User: What chemical problem does this site on the LuxR C-terminal-related transcriptional regulator from Nocardioides pose?

Expert: It is a largely helical surface where leucines, valines and a phenylalanine lie beside charged side chains. A binder has to cover the greasy parts without stranding charges away from water or a partner. All structures and binding effects described here come from prediction, not measurement.

User: The target sequence is: MPASRRLTRITIVEDHTLFAEALDVALTLQGYDVHRPAPSEHARPSHERLLAEILRSRPRILLLDLHLGHGLHGVPLIRPCSEAGVAVVVVTGSLNPGGWGECLLHGALTVLPKSTPLNSILATIRRIREGRTVLPREERARLVDEFRTQQQQQAESRARLASLTAREREILAQMMEGRQVRQIAQDFVVSEATVRTQVKSILAKLGVSSQLAAVGMALRTRTPDADTHYSREG

The starting minibinder is: SSDDDEEEFFELAMKVESSSDEEEKIDLLRRLKKVVKSALARLDDDDDDDEEDFSILVKTALKLLAKFFYNSSRSS

Co-folded model of the target and the binder:
């Protein structure tokens, strides 16, 4: 059978070199034709350059990590590769619960944590080569719905935070630094009663019942998140 | 020959497992890939004895790589 065999081409995009080398050897042992994009020392890395390099290797299967170094993220590569007919498998250690759904929505066949046993990764790739399903339809739908719900909740939180006045945003920033009402009142040269009224207004506008909940919402909304909208602004 | 490839393969795989230097492990894995490709090329010559020995070697190598793979994914 080897003489008539056309090797399945797999491209690995992973910046953790040791992990990538070990995966490369394992897949080579299984008889795959494994390629890894070589970074150019003379050209700045960009999503456009990396995408072109991936497609130039003409893979049937792409093993893609989401954190690629140099400010690059893997999510923007998923849809273009999937639309080009590449079977995209995300292998990564950096997803929150909603991030799996985002990958699937963009066309990934499945998402595997880097903690996935090697034999399970190899079995998944074999199923893809054989044209078999690797993620049940119902589970795929559930994960995508979970992502959409998360995005709706995040949009609501952003809108509520945007409804704060400039003074309310300043007070919330002080709360996020752990400052007490007395300290805030001193800094803004107002009464403590005035600050408490502003805090009550903040809680009402954010739809939360405690200062801790308000700070939590603000931190989650302002902190960069690996599963957000990378395809437009970065 | 297949005996030479098996010995080199096994020696490299054991060195990968025992090494504490990440740059050394990377170099060893690249050399291991070359040995694997050479061994696979010989299977295309329809040598049945080599195919069974290679299957045993593959299983052994995958066990070593699985342990190594697990350790490398646990850094976070």
């Amino acid at each position: 059978m080897p003489a008539s065999r056309r090797l399945t081409r797999i491209t690995i995009v992973e910046d953790h070199t040791l992990f990538a080398e070990a995966l490369d050897v394992a897949l080579t042992l299984q008889g795959y034709d494994v390629h890894r994009p070589a970074p150019s020392e003379h050209a700045r890395p960009s999503h456009e350059r990396l995408l072109a390099e991936i497609l130039r290797s003409r893979p049937r299967i792409l093993l893609l990590d989401l954190h690629l170094g140099h400010g690059l993220h893997g999510v923007p590569l998923i849809r273009p590769c999937s639309e080009a007919g590449v079977a995209v498998v995300v292998v990564t250690g950096s997803l929150n619960p909603g991030g799996w759904g985002e990958c699937l929505l963009h066309g990934a066949l499945t998402v595997l944590p880097k903690s996935t046993p090697l034999n399970s990764i190899l079995a998944t790739i074999r199923r893809i080569r054989e044209g078999r399903t690797v993620l049940p339809r119902e589970e795929r739908a559930r994960l995508v719905d979970e992502f959409r719900t998360q995005q709706q909740q995040q949009a609501e939180s952003r809108a509520r935070l945007a409804s704060l006045t400039a003074r309310e945003r300043e007070i919330l920033a002080q709360m996020m630094e752990g400052r007490q009402v007395r300290q805030i009142a001193q800094d803004f040269v107002v009464s403590e009663a005035t600050v408490r009224t502003q805090v009550k207004s903040i809680l009402a506008k954010l739809g939360v019942s405690s200062q801790l909940a308000a700070v939590g919402m603000a931190l989650r909304t302002r902190t960069p998140d690996a599963d957000t909208h990378y395809s437009r602004e970065g | 020959s297949s005996d030479d490839d098996e010995e080199e393969f096994f020696e490299l795989a054991m060195k990968v497992e025992s090494s504490s230097d990440e740059e050394e492990k990377i170099d060893l894995l690249r050399r291991l890939k070359k040995v694997v490709k050479s061994a696979l090329a010989r299977l295309d010559d329809d040598d049945d004895d080599d195919e069974e020995d290679f299957s045993i070697l593959v299983k052994t190598a995958l066990k070593l790589l699985a342990k190594f793979f697990y350790n490398s994914s646990r850094s976070s």

Each step makes a substitution in the parent, the best design so far. If serine 73 to glutamine were the only difference, would binding remain the same?

Expert: Yes, it is predicted to stay about the same. In the binder's third helix, Ser73 rests against target Phe19 and Lys114. Glutamine exchanges Phe19 for Ser115 and hydrogen-bonds to the Lys114 backbone, a trade that apparently nets little. Serine stays.

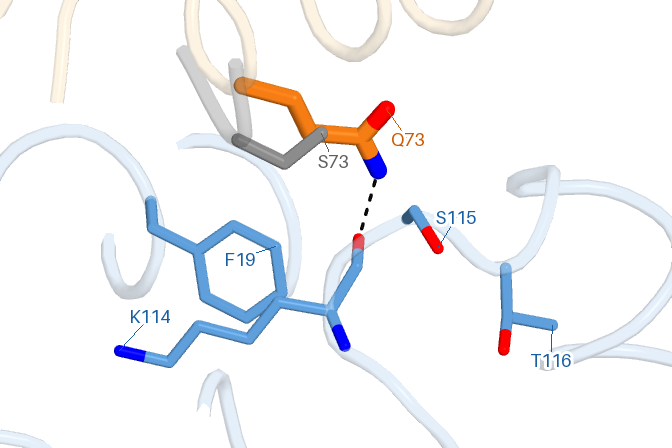
Serine 73 to glutamine near target Phe19, Lys114 and Ser115, with the old side chain gray, the new orange and target residues blue. Throughout, dashed lines are the polar contacts of just the one model drawn; the text goes by what most predictions agree on, which may be fewer bonds.

User: How does leucine 29 to asparagine affect binding?

Expert: Predicted binding is greatly impaired, so leucine stays. From the second helix, binder Leu29 lies against target Glu21, Ala22 and Val25. The variant has no reliable placement, plausibly because a polar amide suits this mostly greasy patch poorly.

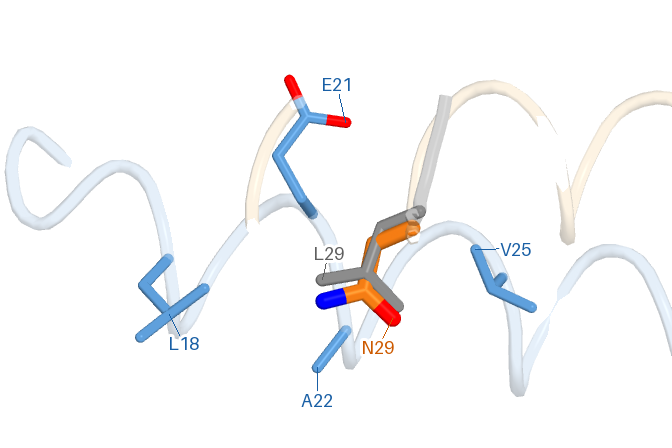
Leucine 29 to asparagine, overlaid on the parent's pose, near target Glu21, Ala22 and Val25.

User: Does phenylalanine 69 to lysine outperform the parent?

Expert: No, it is predicted to underperform and is dropped. The third-helix ring nestles among target Phe19, Leu23, Leu118 and Ile121. With lysine the docking becomes uncertain, probably because burying a charge among those hydrocarbons is costly.

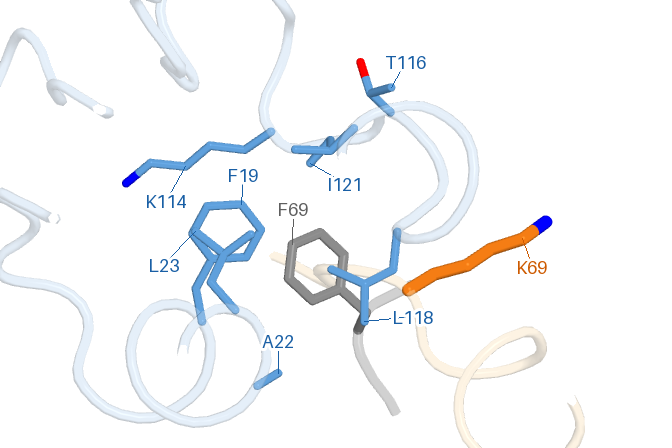
Phenylalanine 69 to lysine amid target Phe19, Leu23, Leu118 and Ile121.

User: Would alanine 61 to serine leave binding as it is?

Expert: Yes, computed binding hardly moves. Ala61, in the third helix, only grazes target Leu29. Serine makes fuller contact, but a hydroxyl has little to offer a leucine. The parent keeps alanine.

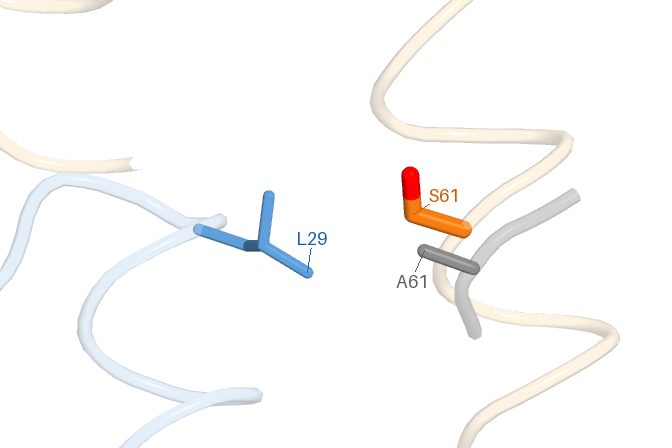
Alanine 61 to serine beside target Leu29.

User: Characterise the outcome of isoleucine 26 to glutamine.

Expert: Modelled binding falls steeply, and isoleucine remains. This second-helix residue sits against target Thr17, Leu18 and Glu21, whereas the glutamine variant finds no convincing pose. The branched hydrocarbon probably provides a snug cover that a flexible, polar chain cannot.

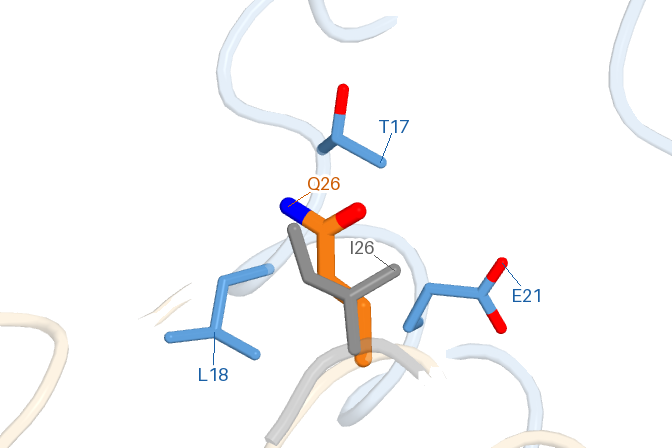
Isoleucine 26 to glutamine near target Thr17, Leu18 and Glu21.

User: Does alanine 61 to glutamine beat the parent?

Expert: No, they are predicted to perform alike, so alanine stays. Both residues just brush target Leu29, suggesting a peripheral position with room for polar groups.

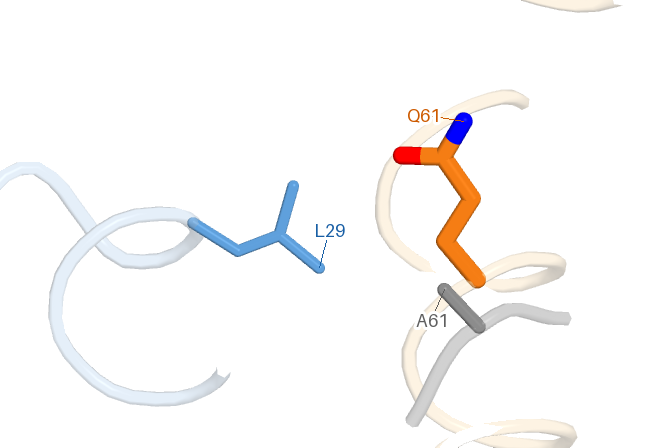
Alanine 61 to glutamine beside target Leu29.

User: With lysine 25 to leucine alone, would binding hold steady?

Expert: No, it is predicted to increase, and this variant becomes the parent. Both side chains reach from the second helix to target Leu18, but leucine offers compact hydrocarbon without a charge, likely a better match. Binder Phe69 also picks up target Ala22.

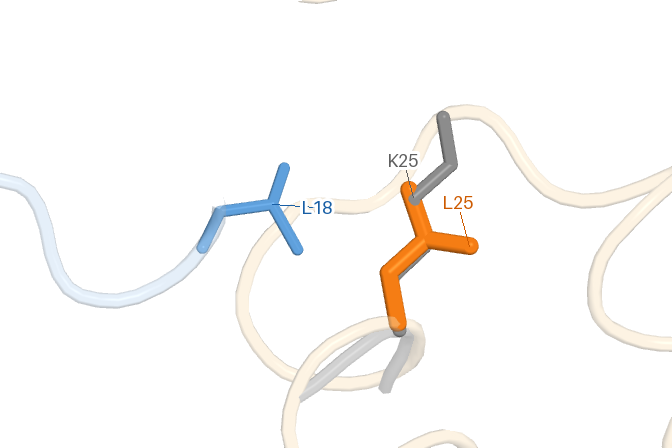
Lysine 25 to leucine beside target Leu18.

User: What does phenylalanine 69 to valine do to binding?

Expert: Predicted binding is essentially unchanged. Valine keeps target Phe19 and Leu118 but gives up Ala22 and Leu23. Meanwhile binder Ala66 meets target Leu118 and binder Ser73 meets target Lys114, which may compensate. Phenylalanine is retained.

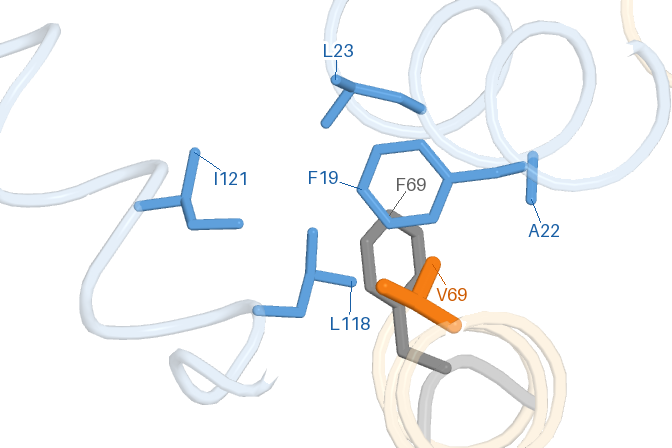
Phenylalanine 69 to valine near target Phe19, Ala22, Leu23 and Leu118.

User: Does glutamate 22 to leucine bind better than the parent?

Expert: No, it is predicted to bind worse, so glutamate stays. Either residue touches target Leu18 from the second helix, while binder Phe69 loses target Ala22 in the variant. The contacts give no clear cause, but extra grease near Leu18 is not automatically useful.

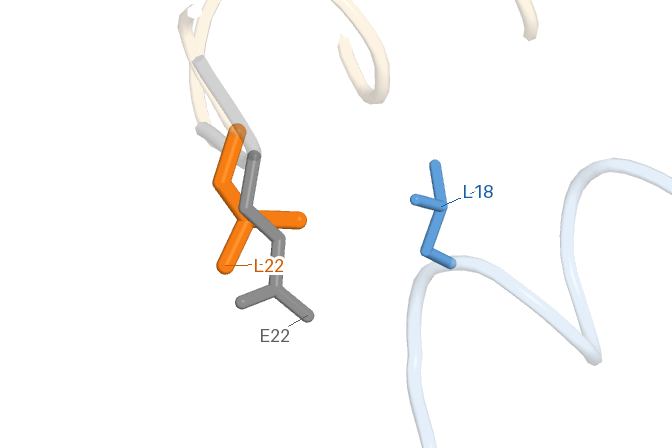
Glutamate 22 to leucine beside target Leu18.

User: If only leucine 32 to asparagine separated variant and parent, would binding match?

Expert: No, it is expected to drop sharply, and leucine is kept. Binder Leu32, in the second helix, presses on target Val25. Asparagine leaves no dependable pose, presumably because its amide would shed water without finding a hydrogen-bond partner on valine.

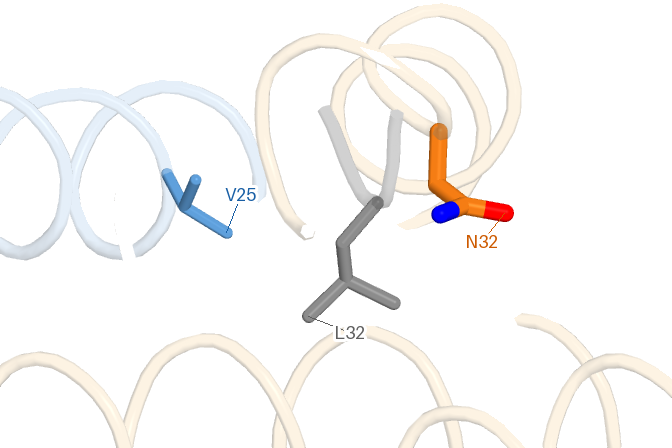
Leucine 32 to asparagine, overlaid on the parent's pose, beside target Val25.

User: Describe the effect of leucine 29 to serine.

Expert: Predicted binding is severely impaired, so leucine stays. The parent's packing against target Glu21, Ala22 and Val25 gives way to an uncertain placement. Serine and asparagine are both smaller and more polar than leucine, suggesting a need for nonpolar bulk.

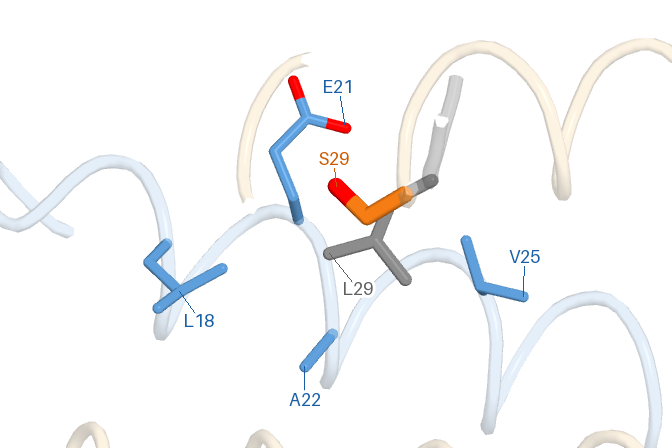
Leucine 29 to serine near target Glu21, Ala22 and Val25.

User: Does leucine 65 to tyrosine outdo the parent?

Expert: No, it underperforms by a wide margin in the prediction and is discarded. Third-helix Leu65 fits against target Val25 and Ala26. Tyrosine instead reaches target Leu23 and Leu118, and binder Phe69 loses Leu118. The ring seems too large for leucine's place and may crowd its neighbour.

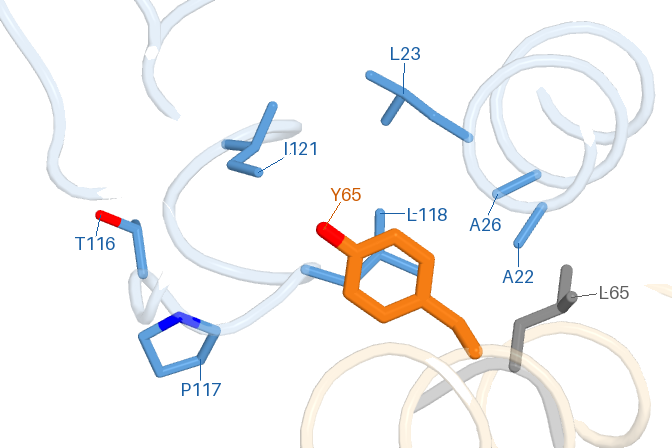
Leucine 65 to tyrosine near target Leu23, Ala26 and Leu118.

User: Would binding stay put with arginine 74 to histidine?

Expert: Yes, the prediction is much the same. Neither side chain, near the binder's end, holds a lasting contact with the target, which may explain the indifference. Arginine remains.

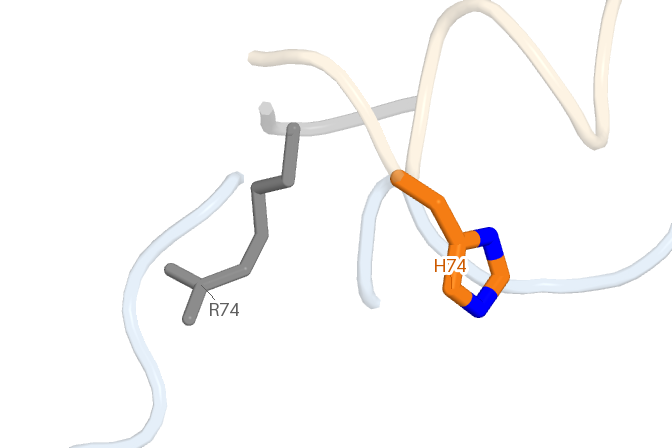
Arginine 74 to histidine, with the parent overlaid on the new pose and no target residue near enough to draw.

User: How does serine 73 to alanine fare?

Expert: Predicted binding improves, making this the new parent. Serine at this point touches target Ser115, while alanine has no persistent contact, so the contacts do not explain the gain. Alanine favors helices and might steady the end of the third.

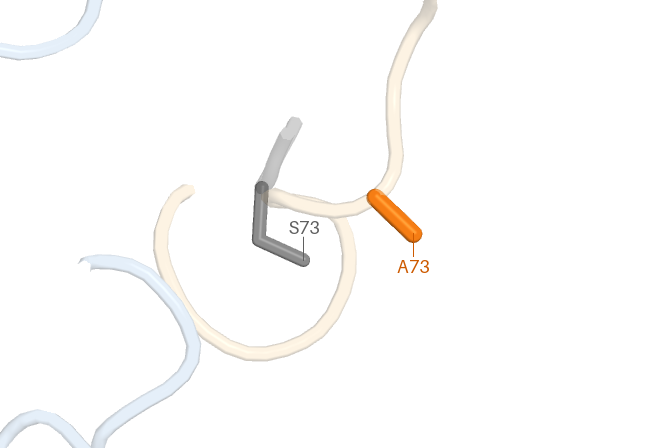
Serine 73 to alanine, with the earlier binder overlaid on the new pose and no target residue near enough to draw.

User: Does phenylalanine 69 to valine outperform this parent?

Expert: No, here it is predicted to underperform, so phenylalanine stays. The ring spans target Phe19, Ala22, Leu23, Leu118 and Ile121, but valine reaches only Phe19. This substitution was neutral with serine at binder position 73, so tolerance for a smaller residue appears to depend on its surroundings.

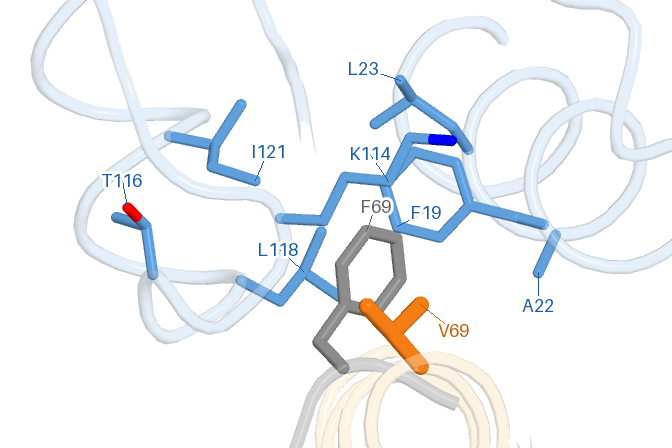
Phenylalanine 69 to valine amid target Phe19, Ala22, Leu23, Leu118 and Ile121.

User: If phenylalanine 68 to isoleucine were the sole change, would binding be the same?

Expert: No, computed binding rises, and isoleucine is carried forward. It keeps target Leu18 and relinquishes Ala22. Along the same third helix, binder Leu62 gains target Ala26, binder Ala66 gains target Leu118, and binder Ser72 gains target Leu18. Removing the ring may let the helix settle more evenly.

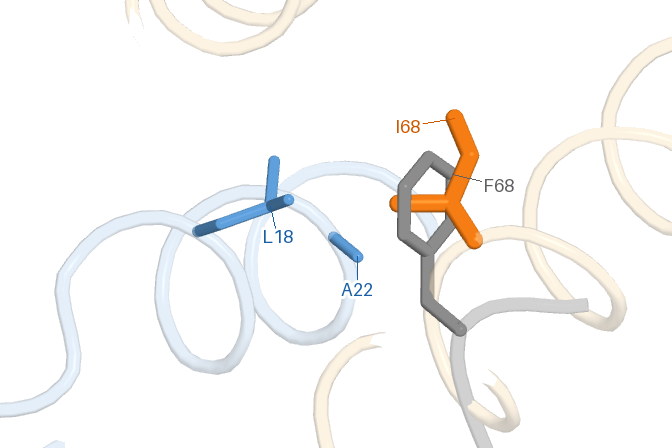
Phenylalanine 68 to isoleucine near target Leu18 and Ala22.

User: Characterise binding after leucine 25 to tryptophan.

Expert: It is predicted to weaken, so leucine stays. Tryptophan still meets target Leu18, but contacts shift elsewhere. Binder Leu29 and Val58 gain target Val25 and Leu29 respectively, while binder Leu40, Ala61 and Leu62 lose target Thr28, Leu29 and Ala26. The bulky ring may nudge the helices out of their fit.

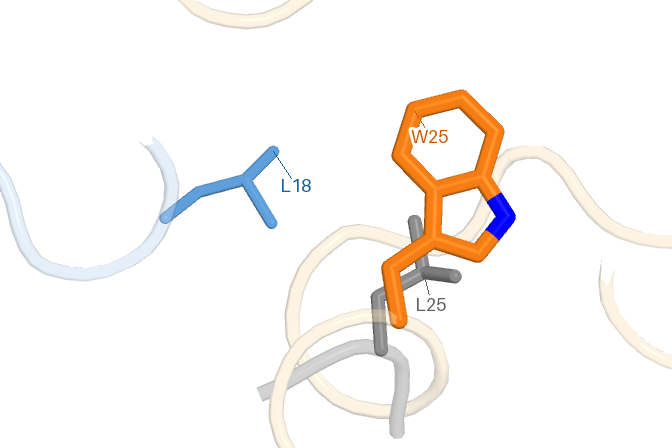
Leucine 25 to tryptophan beside target Leu18.

User: Does valine 36 to threonine surpass the parent?

Expert: No, their predicted binding is similar, and valine remains. Threonine has nearly valine's shape, which likely lets it hold the same second-helix contacts with target Thr28 and Leu29. Binder Phe9, Leu29 and Val58 gain contacts while Leu40 and Ala61 lose theirs, with no evident net effect.

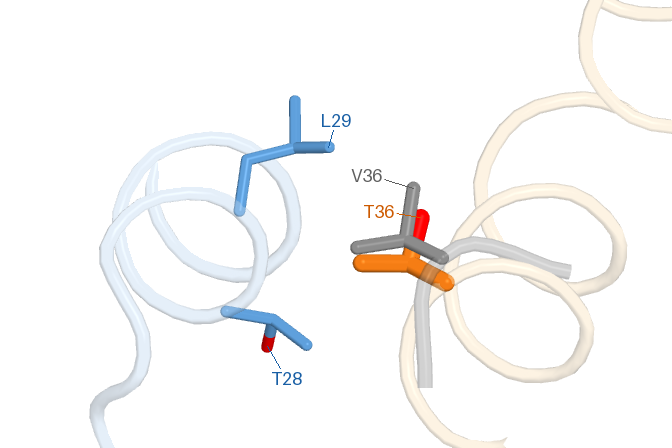
Valine 36 to threonine near target Thr28 and Leu29.

User: Which design comes out best?

Expert: The one combining lysine 25 to leucine, serine 73 to alanine and phenylalanine 68 to isoleucine. It is predicted to bind far better than the start, with a confidently modelled interface.

Its sequence is: SSDDDEEEFFELAMKVESSSDEEELIDLLRRLKKVVKSALARLDDDDDDDEEDFSILVKTALKLLAKIFYNSARSS

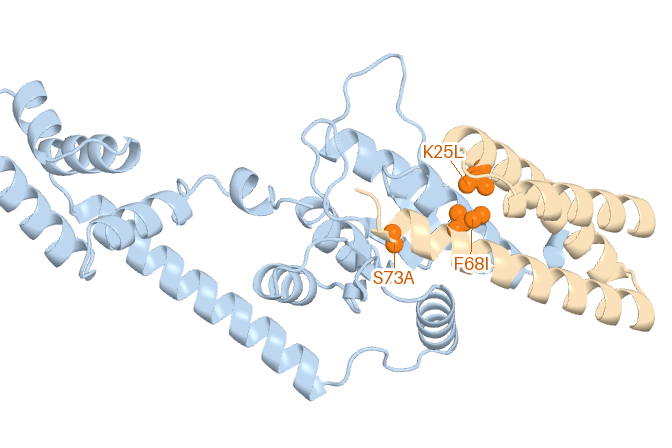
The final complex, with the target pale blue, the binder pale orange and side chains that differ from the start as orange spheres.

User: What does this target want from a binder?

Expert: The predictions favor two helices presenting well-sized hydrophobic side chains. Binder Ile26, Leu29, Leu32 and Leu65 appear to carry the interface, covering the target helix from Thr17 to Ala26, while binder Phe69 fills the patch around target Phe19, Leu23, Leu118 and Ile121. Next to target Leu18, they favor leucine at binder position 25 and isoleucine at 68, with glutamate rather than leucine at 22.

Binder Arg30 and Lys33 form modelled salt bridges with target Glu21 and Asp24, though no step tests their worth. Alanine is preferred at binder position 73, while 36, 61 and 74 tolerate the polar replacements tried.

The predictions argue against polar residues at binder positions 26, 29 and 32, lysine or a shrunken side chain at 69, and large aromatic rings at 25, 65 and 68.